# Redesigning a nanobody against a YopX domain protein, one variant at a time

The target is a YopX protein domain-containing protein from *Hymenobacter*.

Target sequence: MARPKPVTYGLYSWTPDFGFRYIHPANRRTFEWLEPMGKLFEKIDETEDWILLRYDEQQFKVSGELFQELHDKPPFSFGDLVEETNPEPGRPAHRGLISDVYWNEAQHRASFQLVEKKRKVKRVFEADELRLS

Starting nanobody, numbered, like the target, sequentially along the chain: EVQLVESGGGVVQPGGSLRLSCAASGSTVSFNIAAWYRQAPGKQRELVALIFSADFIISADSVKGRFTISRVNAKDTVYLQMNSLRPEDTALYYCYMYFYERGIYTKYWGQGTLVTVSS

Modelled complex:
């Protein structure tokens, strides 16, 4: 394993409406399928023409032009086991692994999705609605 | 429901200036991304400028140094200041906004405002 460089967190707010020139040809389909808008990425490498983004176990070569560096770190990471702190009465608390990390730039807040028993939970959770389990 | 209201288009001489504005109404949250696109007769619609935050802006090469996109979040409004206008800038200009909250996003297009640059 190569020695890791310092990790930079950031947003890559891209949709097909902005054009595919920002995405390396090899990654266009997979990056579009990921739906990167609002997701929190790690920038793990960069070259003259491209940066390398990581989201969970996936990596993407993209133009550095759209990368918005953030200095904040989310309170949970991919693979953390978490549970809902205050579920609605009469409904079981959700408990699962962090599968997505989102960042709302305007509110400086992270939110998350979970996989529970191998199924993705549709609900998006704020950090204060979850705890490590 | 969100509606985008564009204004500021008109007829102007070459070398002149115009300021376009686009205001979002009916939203309970501020937009995350706004853009201006333009479409001239017989041409494909093209991206003119994007704004993510006051400090993070992307502009098309054809308008760099002449057009400036800006936002006022308290008014849910985006502006396009167009300076040193040329006949080639004649087009229908469209506002575009992206609203994003808790993993859900919605995009909206305006109906367009016409800019004509002619003597």
């Amino acid at each position: 394993m190569a020695r890791p460089k310092p990790v930079t967190y950031g947003l890559y707010s891209w949709t097909p409406d902005f054009g595919f020139r920002y995405i390396h040809p090899a990654n266009r389909r997979t990056f579009e399928w990921l739906e990167p808008m609002g997701k929190l990425f790690e920038k793990i490498d960069e070259t003259e023409d491209w940066i390398l983004l990581r989201y969970d176990e996936q990596q993407f070569k993209v133009s550095g032009e759209l990368f918005q560096e953030l200095h904040d770190k989310p309170p949970f990471s991919f693979g953390d086991l978490v549970e809902e702190t205050n579920p609605e009465p009469g409904r079981p608390a959700h408990r699962g692994l962090i599968s997505d990390v989102y960042w709302n730039e305007a509110q400086h807040r992270a939110s998350f999705q979970l996989v529970e028993k191998k199924r993705k939970v549709k609900r998006v959770f704020e950090a204060d609605e979850l705890r490590l389990s | 429901e969100v509606q985008l209201v564009e204004s500021g288009g008109g007829v102007v001489q070459p070398g002149g200036s115009l300021r376009l504005s686009c205001a979002a109404s009916g939203s309970t949250v501020s937009f995350n991304i706004a853009a201006w696109y333009r479409q001239a007769p017989g041409k494909q619609r093209e991206l003119v400028a994007l704004i993510f935050s006051a400090d993070f802006i992307i502009s098309a090469d054809s308008v760099k140094g002449r057009f400036t996109i800006s936002r006022v979040n308290a008014k849910d409004t985006v502006y396009l200041q167009m300076n040193s206008l040329r006949p080639e800038d004649t087009a229908l200009y469209y506002c575009y906004m992206y609203f994003y909250e808790r993993g859900i996003y919605t995009k909206y297009w305006g109906q367009g405002t016409l800019v004509t640059v002619s003597s």

All structures and binding outcomes described here were computed; none was measured in a laboratory.

## L50→A + T106→S

Versus the running best, here the starting design, L50→A plus T106→S was predicted to bind about equally well. L50, in CDR2, had packed against the target's helical F18, and the smaller A50 only grazed it. T106, in CDR3, had no steady contact before or after the change to serine. Elsewhere, the binder's F52 picked up F18 while Y96 let go of it. The new F52 contact may have made up for the lost leucine bulk. The starting design stayed the running best.

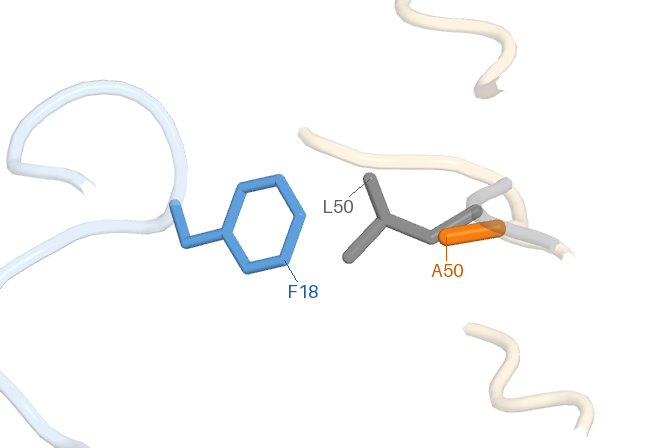
Close-up of L50→A, with the old side chain in gray, the new one in orange and the target's F18 in blue. The close-ups each come from a single predicted structure, whose polar contacts are dashed; the text goes by what most predictions agree on, which may be fewer bonds.

## A54→D + F99→R

Bottom line on A54→D plus F99→R: much poorer predicted binding. Neither A54 in CDR2 nor F99 in CDR3 had a steady target contact beforehand. The variant's modelled placement was too uncertain to read contacts from, so the structure doesn't explain the result. Both substitutions introduced a charge, one negative and one positive, and the pair can't be separated here. Neither was kept.

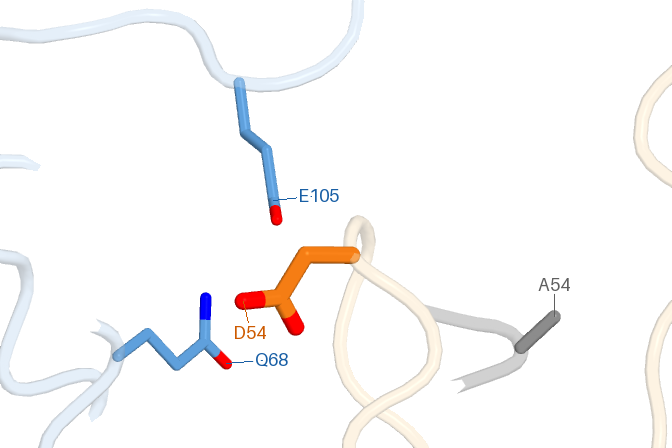
Close-up of A54→D, with the variant laid onto the earlier design's pose, near target residues Q68 and E105.

## F31→N + Y100→G + T106→S

The outcome of F31→N plus Y100→G plus T106→S was a predicted gain in binding to the target. In CDR1, F31 had no steady contact, and N31 came just within reach of the target's E105. In CDR3, Y100 had packed against G38, a contact that G100 gave up. S106 again touched nothing, while F52 gained packing on F18. A polar asparagine probably suits the surroundings of a charged glutamate better than a greasy ring does, but the three changes came together and the credit can't be divided. All three were carried forward.

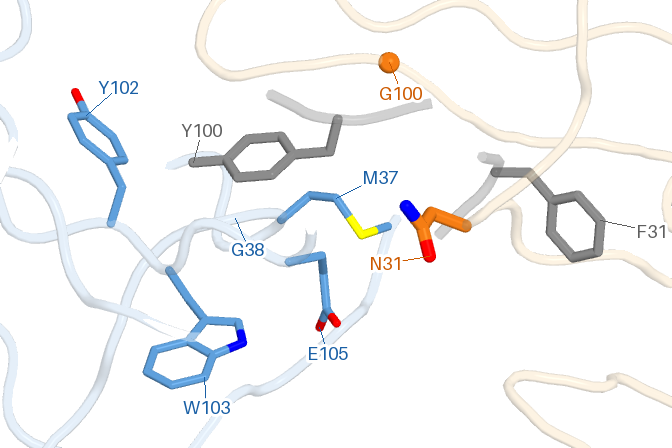
Close-up of Y100→G and F31→N, with target residues M37, G38, Y102, W103 and E105.

## F56→L + Y96→W

In silico, F56→L plus Y96→W should lower affinity for the target. L56, in CDR2, moved its packing from the target's L66 to Q68. In CDR3, Y96 had both hydrogen-bonded to D17 and packed on D17 and F18; W96 kept only F18. The binder's I33 also lost F18, although F52 gained Q68. Losing a polar link to the charged D17 may have contributed. The running best was unchanged.

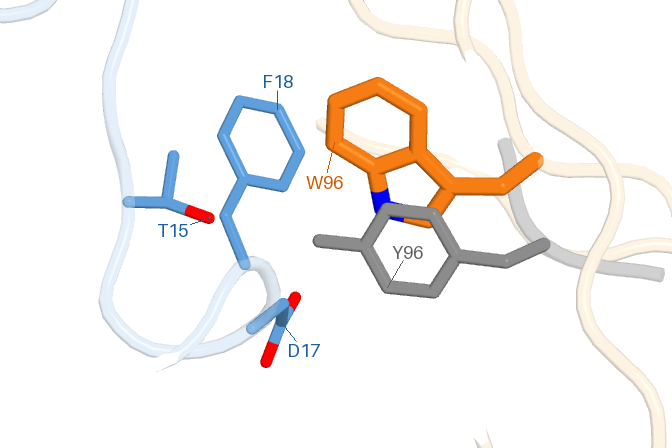
Close-up of Y96→W, with target residues T15, D17 and F18.

## L50→A + S53→T + A54→D

The complex between the target and the L50→A plus S53→T plus A54→D variant was predicted to bind far more tightly than the running best. All three positions are in CDR2. A50 still packed on F18. S53 had made no steady contact, whereas T53 hydrogen-bonded to E105 and packed on it, and D54 gained packing on Q68. Nearby, I58 shifted from L66 to F18 and Y22, while I33 lost F18. Y37, a framework residue, traded a hydrogen bond to D17's backbone for packing on D17.

Threonine keeps serine's hydroxyl and adds a methyl group, which plausibly suits a contact that is part polar, part packing. Still, the gain belongs to the set. All three substitutions joined the running best.

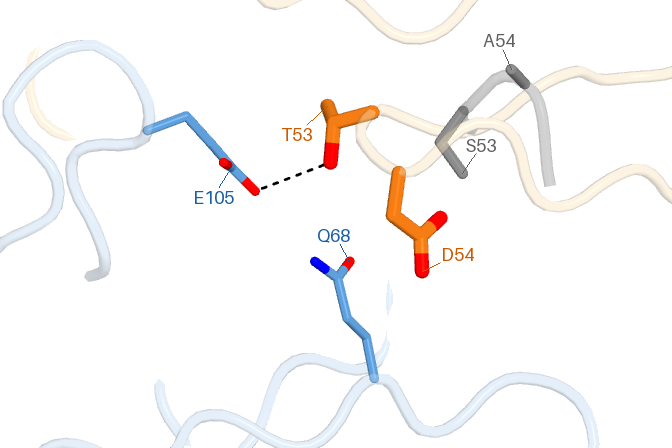
Close-up of S53→T and A54→D, with the old binder laid onto the new pose, near target residues Q68 and E105.

## F56→H + R102→S + Y105→T

Versus the running best, F56→H plus R102→S plus Y105→T was predicted to bind much worse. In CDR3, R102 had formed salt bridges with the target's E126 and E129, hydrogen-bonded to V124's backbone, and packed on V124 and E126. Its own backbone had also bonded to S111, all despite the like charge of nearby R123. S102 kept only a hydrogen bond to E126.

T105 held M37 but lost G38, H56 made only faint contact with E65 and L66, and I104 lost Y102 and V124. Uncharged serine cannot form salt bridges, a likely part of the loss. The variant was dropped.

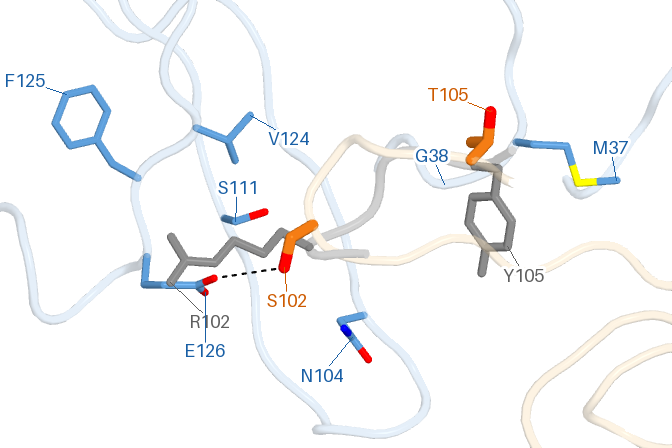
Close-up of R102→S and Y105→T, with target residues M37, G38, N104, S111, V124, F125 and E126.

## I58→D + R102→Y

Bottom line on I58→D plus R102→Y: much poorer predicted binding. In CDR2, I58 had packed on F18 and Y22; D58 instead formed a salt bridge with R21 and a hydrogen bond to Y22. Y102 packed on S111 and V124 and hydrogen-bonded to E126, but both of the arginine's salt bridges were gone. The whole pose shifted, and T53 swapped its hydrogen bond with E105 for one with S13. The new D58 salt bridge evidently didn't offset the other changes, perhaps because neutral tyrosine cannot answer two glutamates. The running best stood.

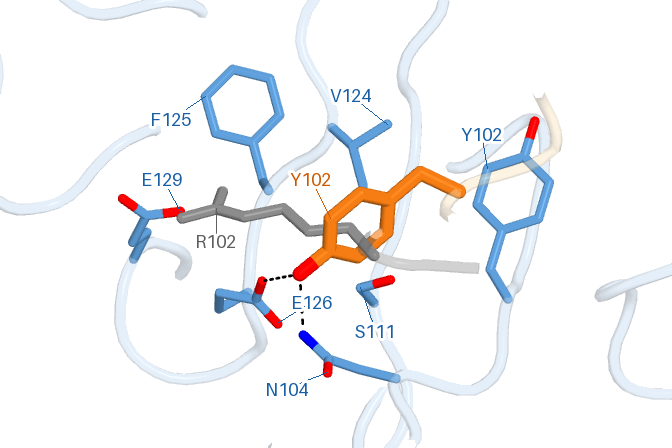
Close-up of R102→Y, with target residues Y102, N104, S111, V124, F125, E126 and E129.

## N31→V + F52→L + R102→K

The outcome of N31→V plus F52→L plus R102→K was a large predicted loss of binding to the target. V31 lost N31's packing on E105. L52, in CDR2, kept F18 but not S13. K102 was left with only glancing contact with N104, S111, V124 and E126, and T53 lost its hold on E105. Lysine keeps the positive charge, so charge alone was apparently not enough to preserve the arginine's contacts. None of the three was adopted.

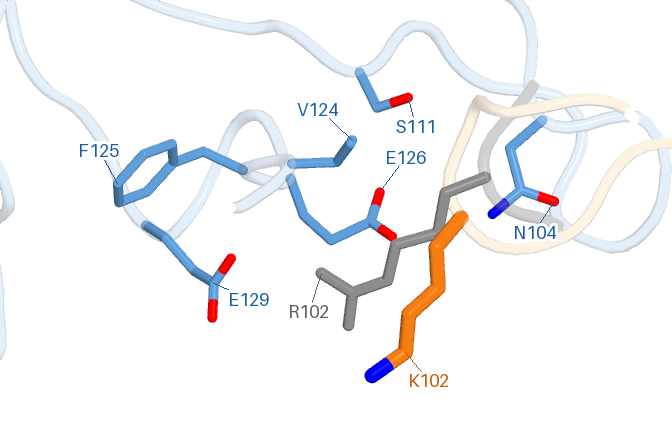
Close-up of R102→K, with target residues N104, S111, V124, F125, E126 and E129.

## T53→I + G103→D

In silico, T53→I plus G103→D should greatly lower affinity for the target. I53 gave up both the hydrogen bond and the packing with E105 and rested on Q68 instead. In CDR3, G103 had lightly brushed several residues, including M37, G38 and S111; D103 had no steady contact. The pose shifted, D54 lost Q68, and R102's backbone lost S111. Isoleucine's side chain cannot hydrogen-bond, which may explain part of the result. The running best was kept.

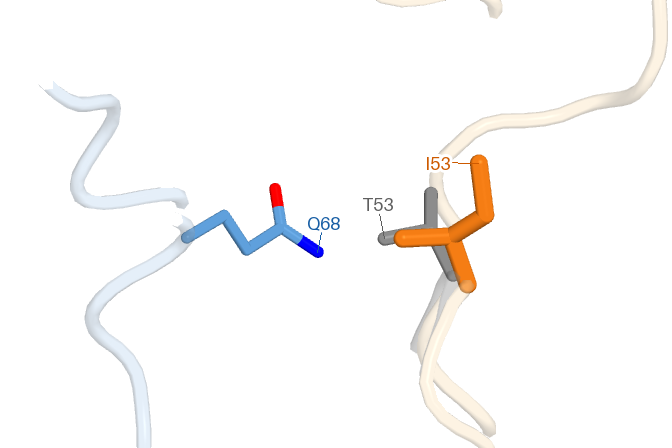
Close-up of T53→I, with the old binder laid onto the new pose, near target residue Q68.

## Y98→G + K107→R

The complex between the target and the Y98→G plus K107→R variant was predicted to bind far less tightly than the running best. Y98, in CDR3, had packed on T15, F18 and M37, and K107 had formed a salt bridge with D17. The new model was too uncertain to show what replaced them. Arginine keeps lysine's charge while glycine removes a whole aromatic side chain, so the loss of the ring is a reasonable suspect, though unproven. Neither substitution was retained.

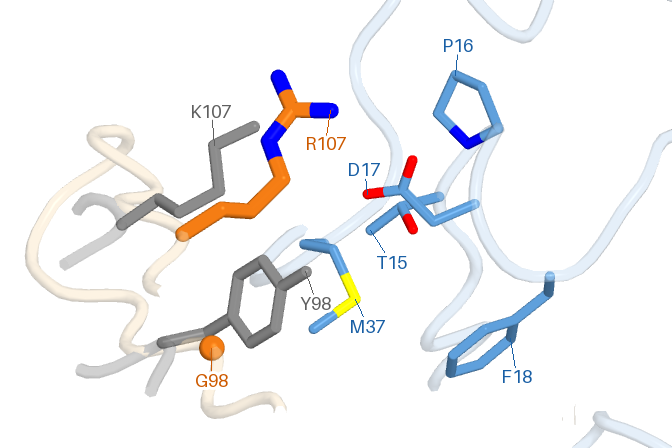
Close-up of Y98→G and K107→R, with target residues T15, P16, D17, F18 and M37.

## N31→F + F52→Y + Y105→I

Versus the running best, N31→F plus F52→Y plus Y105→I was predicted to bind much worse. Beforehand, N31 had packed on E105, F52 on S13 and F18, and Y105 on M37 and G38. No dependable placement emerged for the variant, so the fate of these contacts is unknown and the contacts can't explain the drop. The design to beat was unchanged.

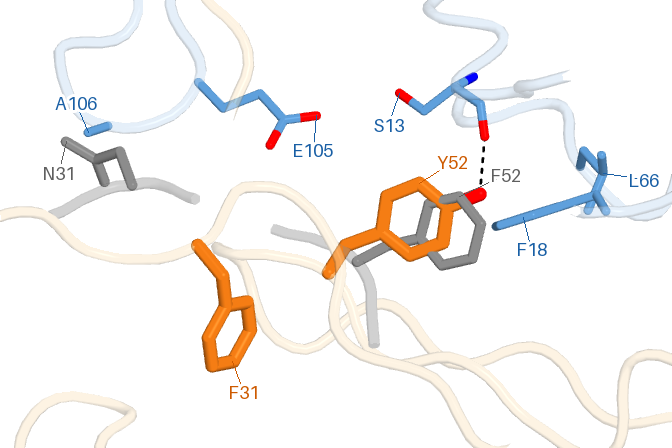
Close-up of F52→Y and N31→F, with target residues S13, F18, L66, E105 and A106.

## T53→N + F56→M + R102→K

Bottom line on T53→N plus F56→M plus R102→K: much poorer predicted binding. N53 kept the hydrogen bond to E105 but lost the packing. M56 moved from E65 to L66. K102 retained its backbone bond to S111 and its packing on V124 and E126, yet lost both salt bridges and the hydrogen bond to V124's backbone. Those missing polar links probably mattered, though three changes were in play. The variant was set aside.

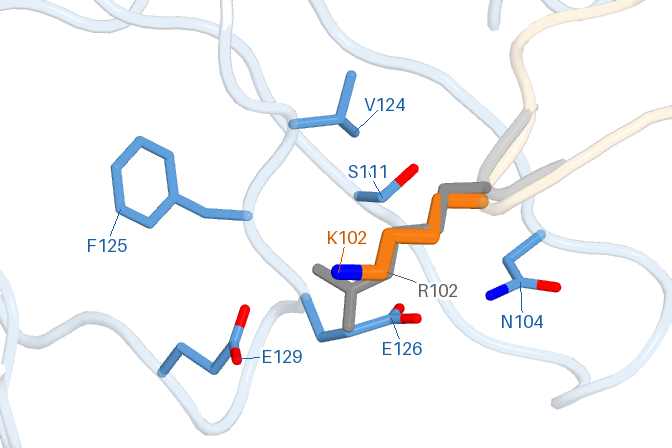
Close-up of R102→K, with target residues N104, S111, V124, F125, E126 and E129.

## A34→M + F56→N

The outcome of A34→M plus F56→N was a predicted gain in binding to the target. Position 34, in CDR1, made no steady contact either way. F56 had packed on E65; N56 hydrogen-bonded to E65's backbone instead. Y37 gained a hydrogen bond to D17, while A50 lost F18, I104 lost V124, and K64 ended up near the like-charged R21. Asparagine's polar side chain can make a bond that phenylalanine's cannot, a plausible benefit, but M34's share is unknown. Both substitutions were carried forward.

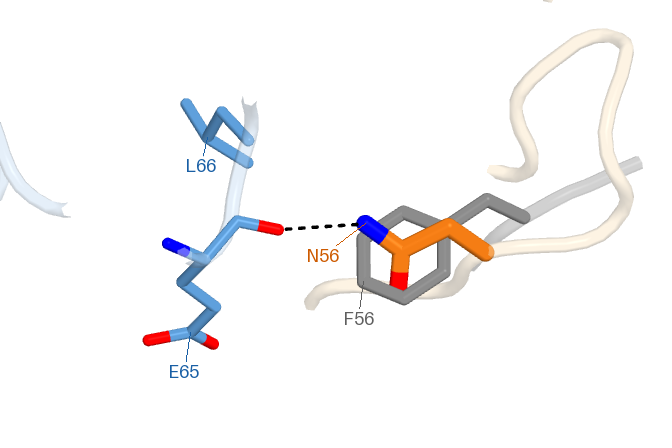
Close-up of F56→N, with target residues E65 and L66.

## Y98→I + K107→Y

In silico, Y98→I plus K107→Y should lower affinity for the target. I98 kept M37 but lost F18. K107 had only skimmed D17 in the running best, and Y107 made no steady contact. R102 also lost its packing on V124. Isoleucine has no aromatic ring to set against F18, which may be part of the cost. The running best stayed in place.

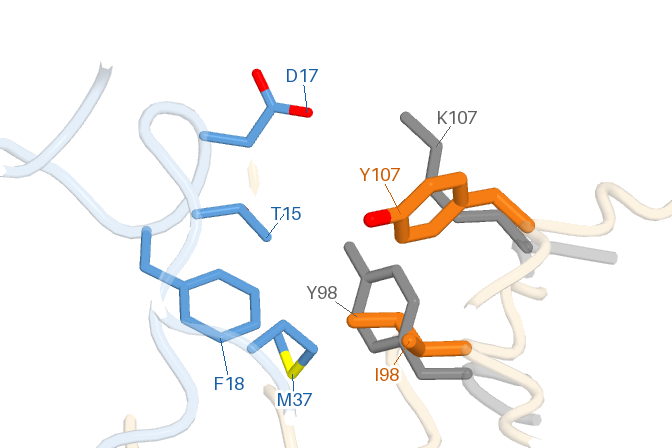
Close-up of Y98→I and K107→Y, with target residues T15, D17, F18 and M37.

## Y98→Q + R102→I + Y105→R

The complex between the target and the Y98→Q plus R102→I plus Y105→R variant was predicted to bind far less tightly than the running best. Q98 held M37 but not F18. I102 packed on G38 and Y102, abandoning every contact the arginine had made, and R105 lost Y105's packing on M37 and G38. An uncharged isoleucine cannot pair with E126 and E129, a likely contributor. Nothing was carried over.

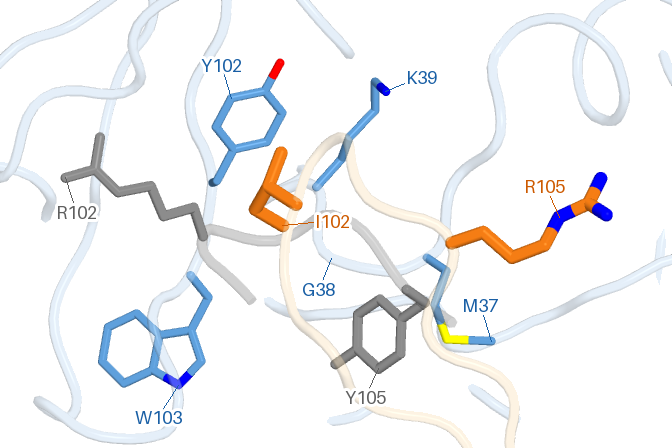
Close-up of R102→I and Y105→R, with the old binder laid onto the new pose, near target residues M37, G38, K39, Y102 and W103.

## G103→A + Y105→M

Versus the running best, G103→A plus Y105→M was predicted to bind worse. A103 lost the glycine's light contacts, and M105 kept M37 but lost G38. R102, itself unchanged, lost its salt bridge with E129 while keeping the one with E126. That missing charge pair may account for some of the drop. The running best held.

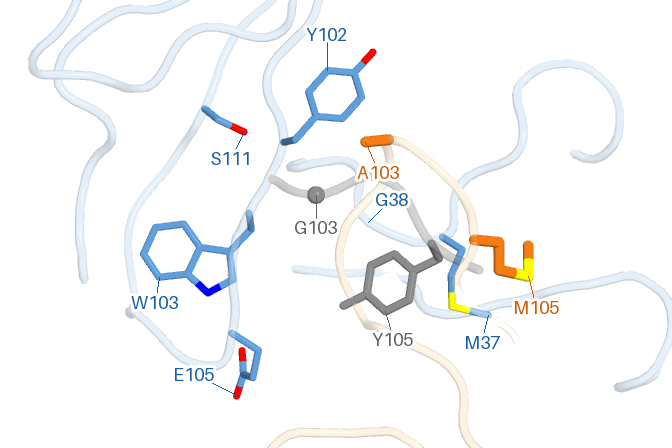
Close-up of Y105→M and G103→A, with target residues M37, G38, Y102, W103, E105 and S111.

## F52→R + Y105→P

Bottom line on F52→R plus Y105→P: much poorer predicted binding. F52 had packed on S13, F18 and L66. R52 kept L66, adding a hydrogen bond to its backbone, but lost the other two. P105 made no steady contact, N56 lost its bond to E65, and Y98 lost F18. A charged side chain is probably a poor stand-in for an aromatic one beside F18. Both substitutions were rejected.

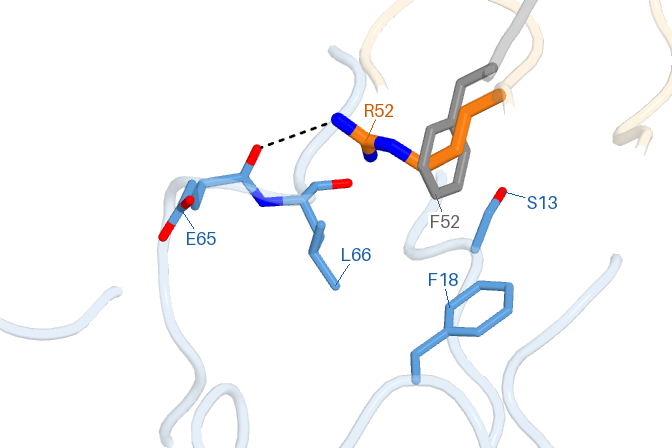
Close-up of F52→R, with target residues S13, F18, E65 and L66.

## The overall best

The best design overall was the A34→M plus F56→N variant, which also carries F31→N, L50→A, S53→T, A54→D, Y100→G and T106→S. It was predicted to bind far more tightly than the starting nanobody.

Final sequence: EVQLVESGGGVVQPGGSLRLSCAASGSTVSNNIMAWYRQAPGKQRELVAAIFTDDNIISADSVKGRFTISRVNAKDTVYLQMNSLRPEDTALYYCYMYFGERGIYSKYWGQGTLVTVSS

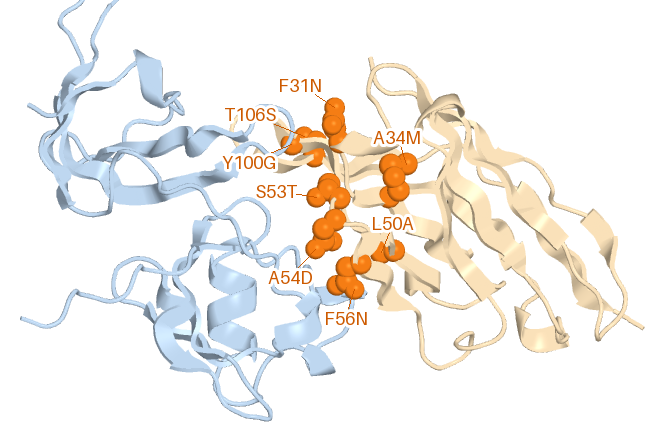
The whole final complex, with the target in pale blue, the binder in pale orange, and the side chains that differ from the start as orange spheres.

## What this target wants from a binder

The predictions favor an arginine at 102, reaching E126, E129 and V124's backbone. Serine, tyrosine, lysine and isoleucine all came out worse there, though always alongside other changes.

They also favor aromatic side chains around F18 and M37: phenylalanine at 52, and tyrosine at 98 and 105. No replacement at these positions helped, whether aliphatic, polar or charged, but none was tested alone. At 58, isoleucine packs on F18 and Y22, and the one variant with aspartate there fared much worse.

Near E105, E65 and Q68, small or medium polar side chains look best: threonine at 53, asparagine at 56 and aspartate at 54. Asparagine at 31 also belongs to the best design, and the variants with valine or phenylalanine there lost ground. Alanine is enough at 50, and glycine at 103 is best left alone.

What to avoid, on these predictions, is removing the charge at 102, breaking up the aromatic cluster, or putting a purely greasy side chain at 53. Because substitutions were nearly always combined, these are leanings rather than proven single-residue effects.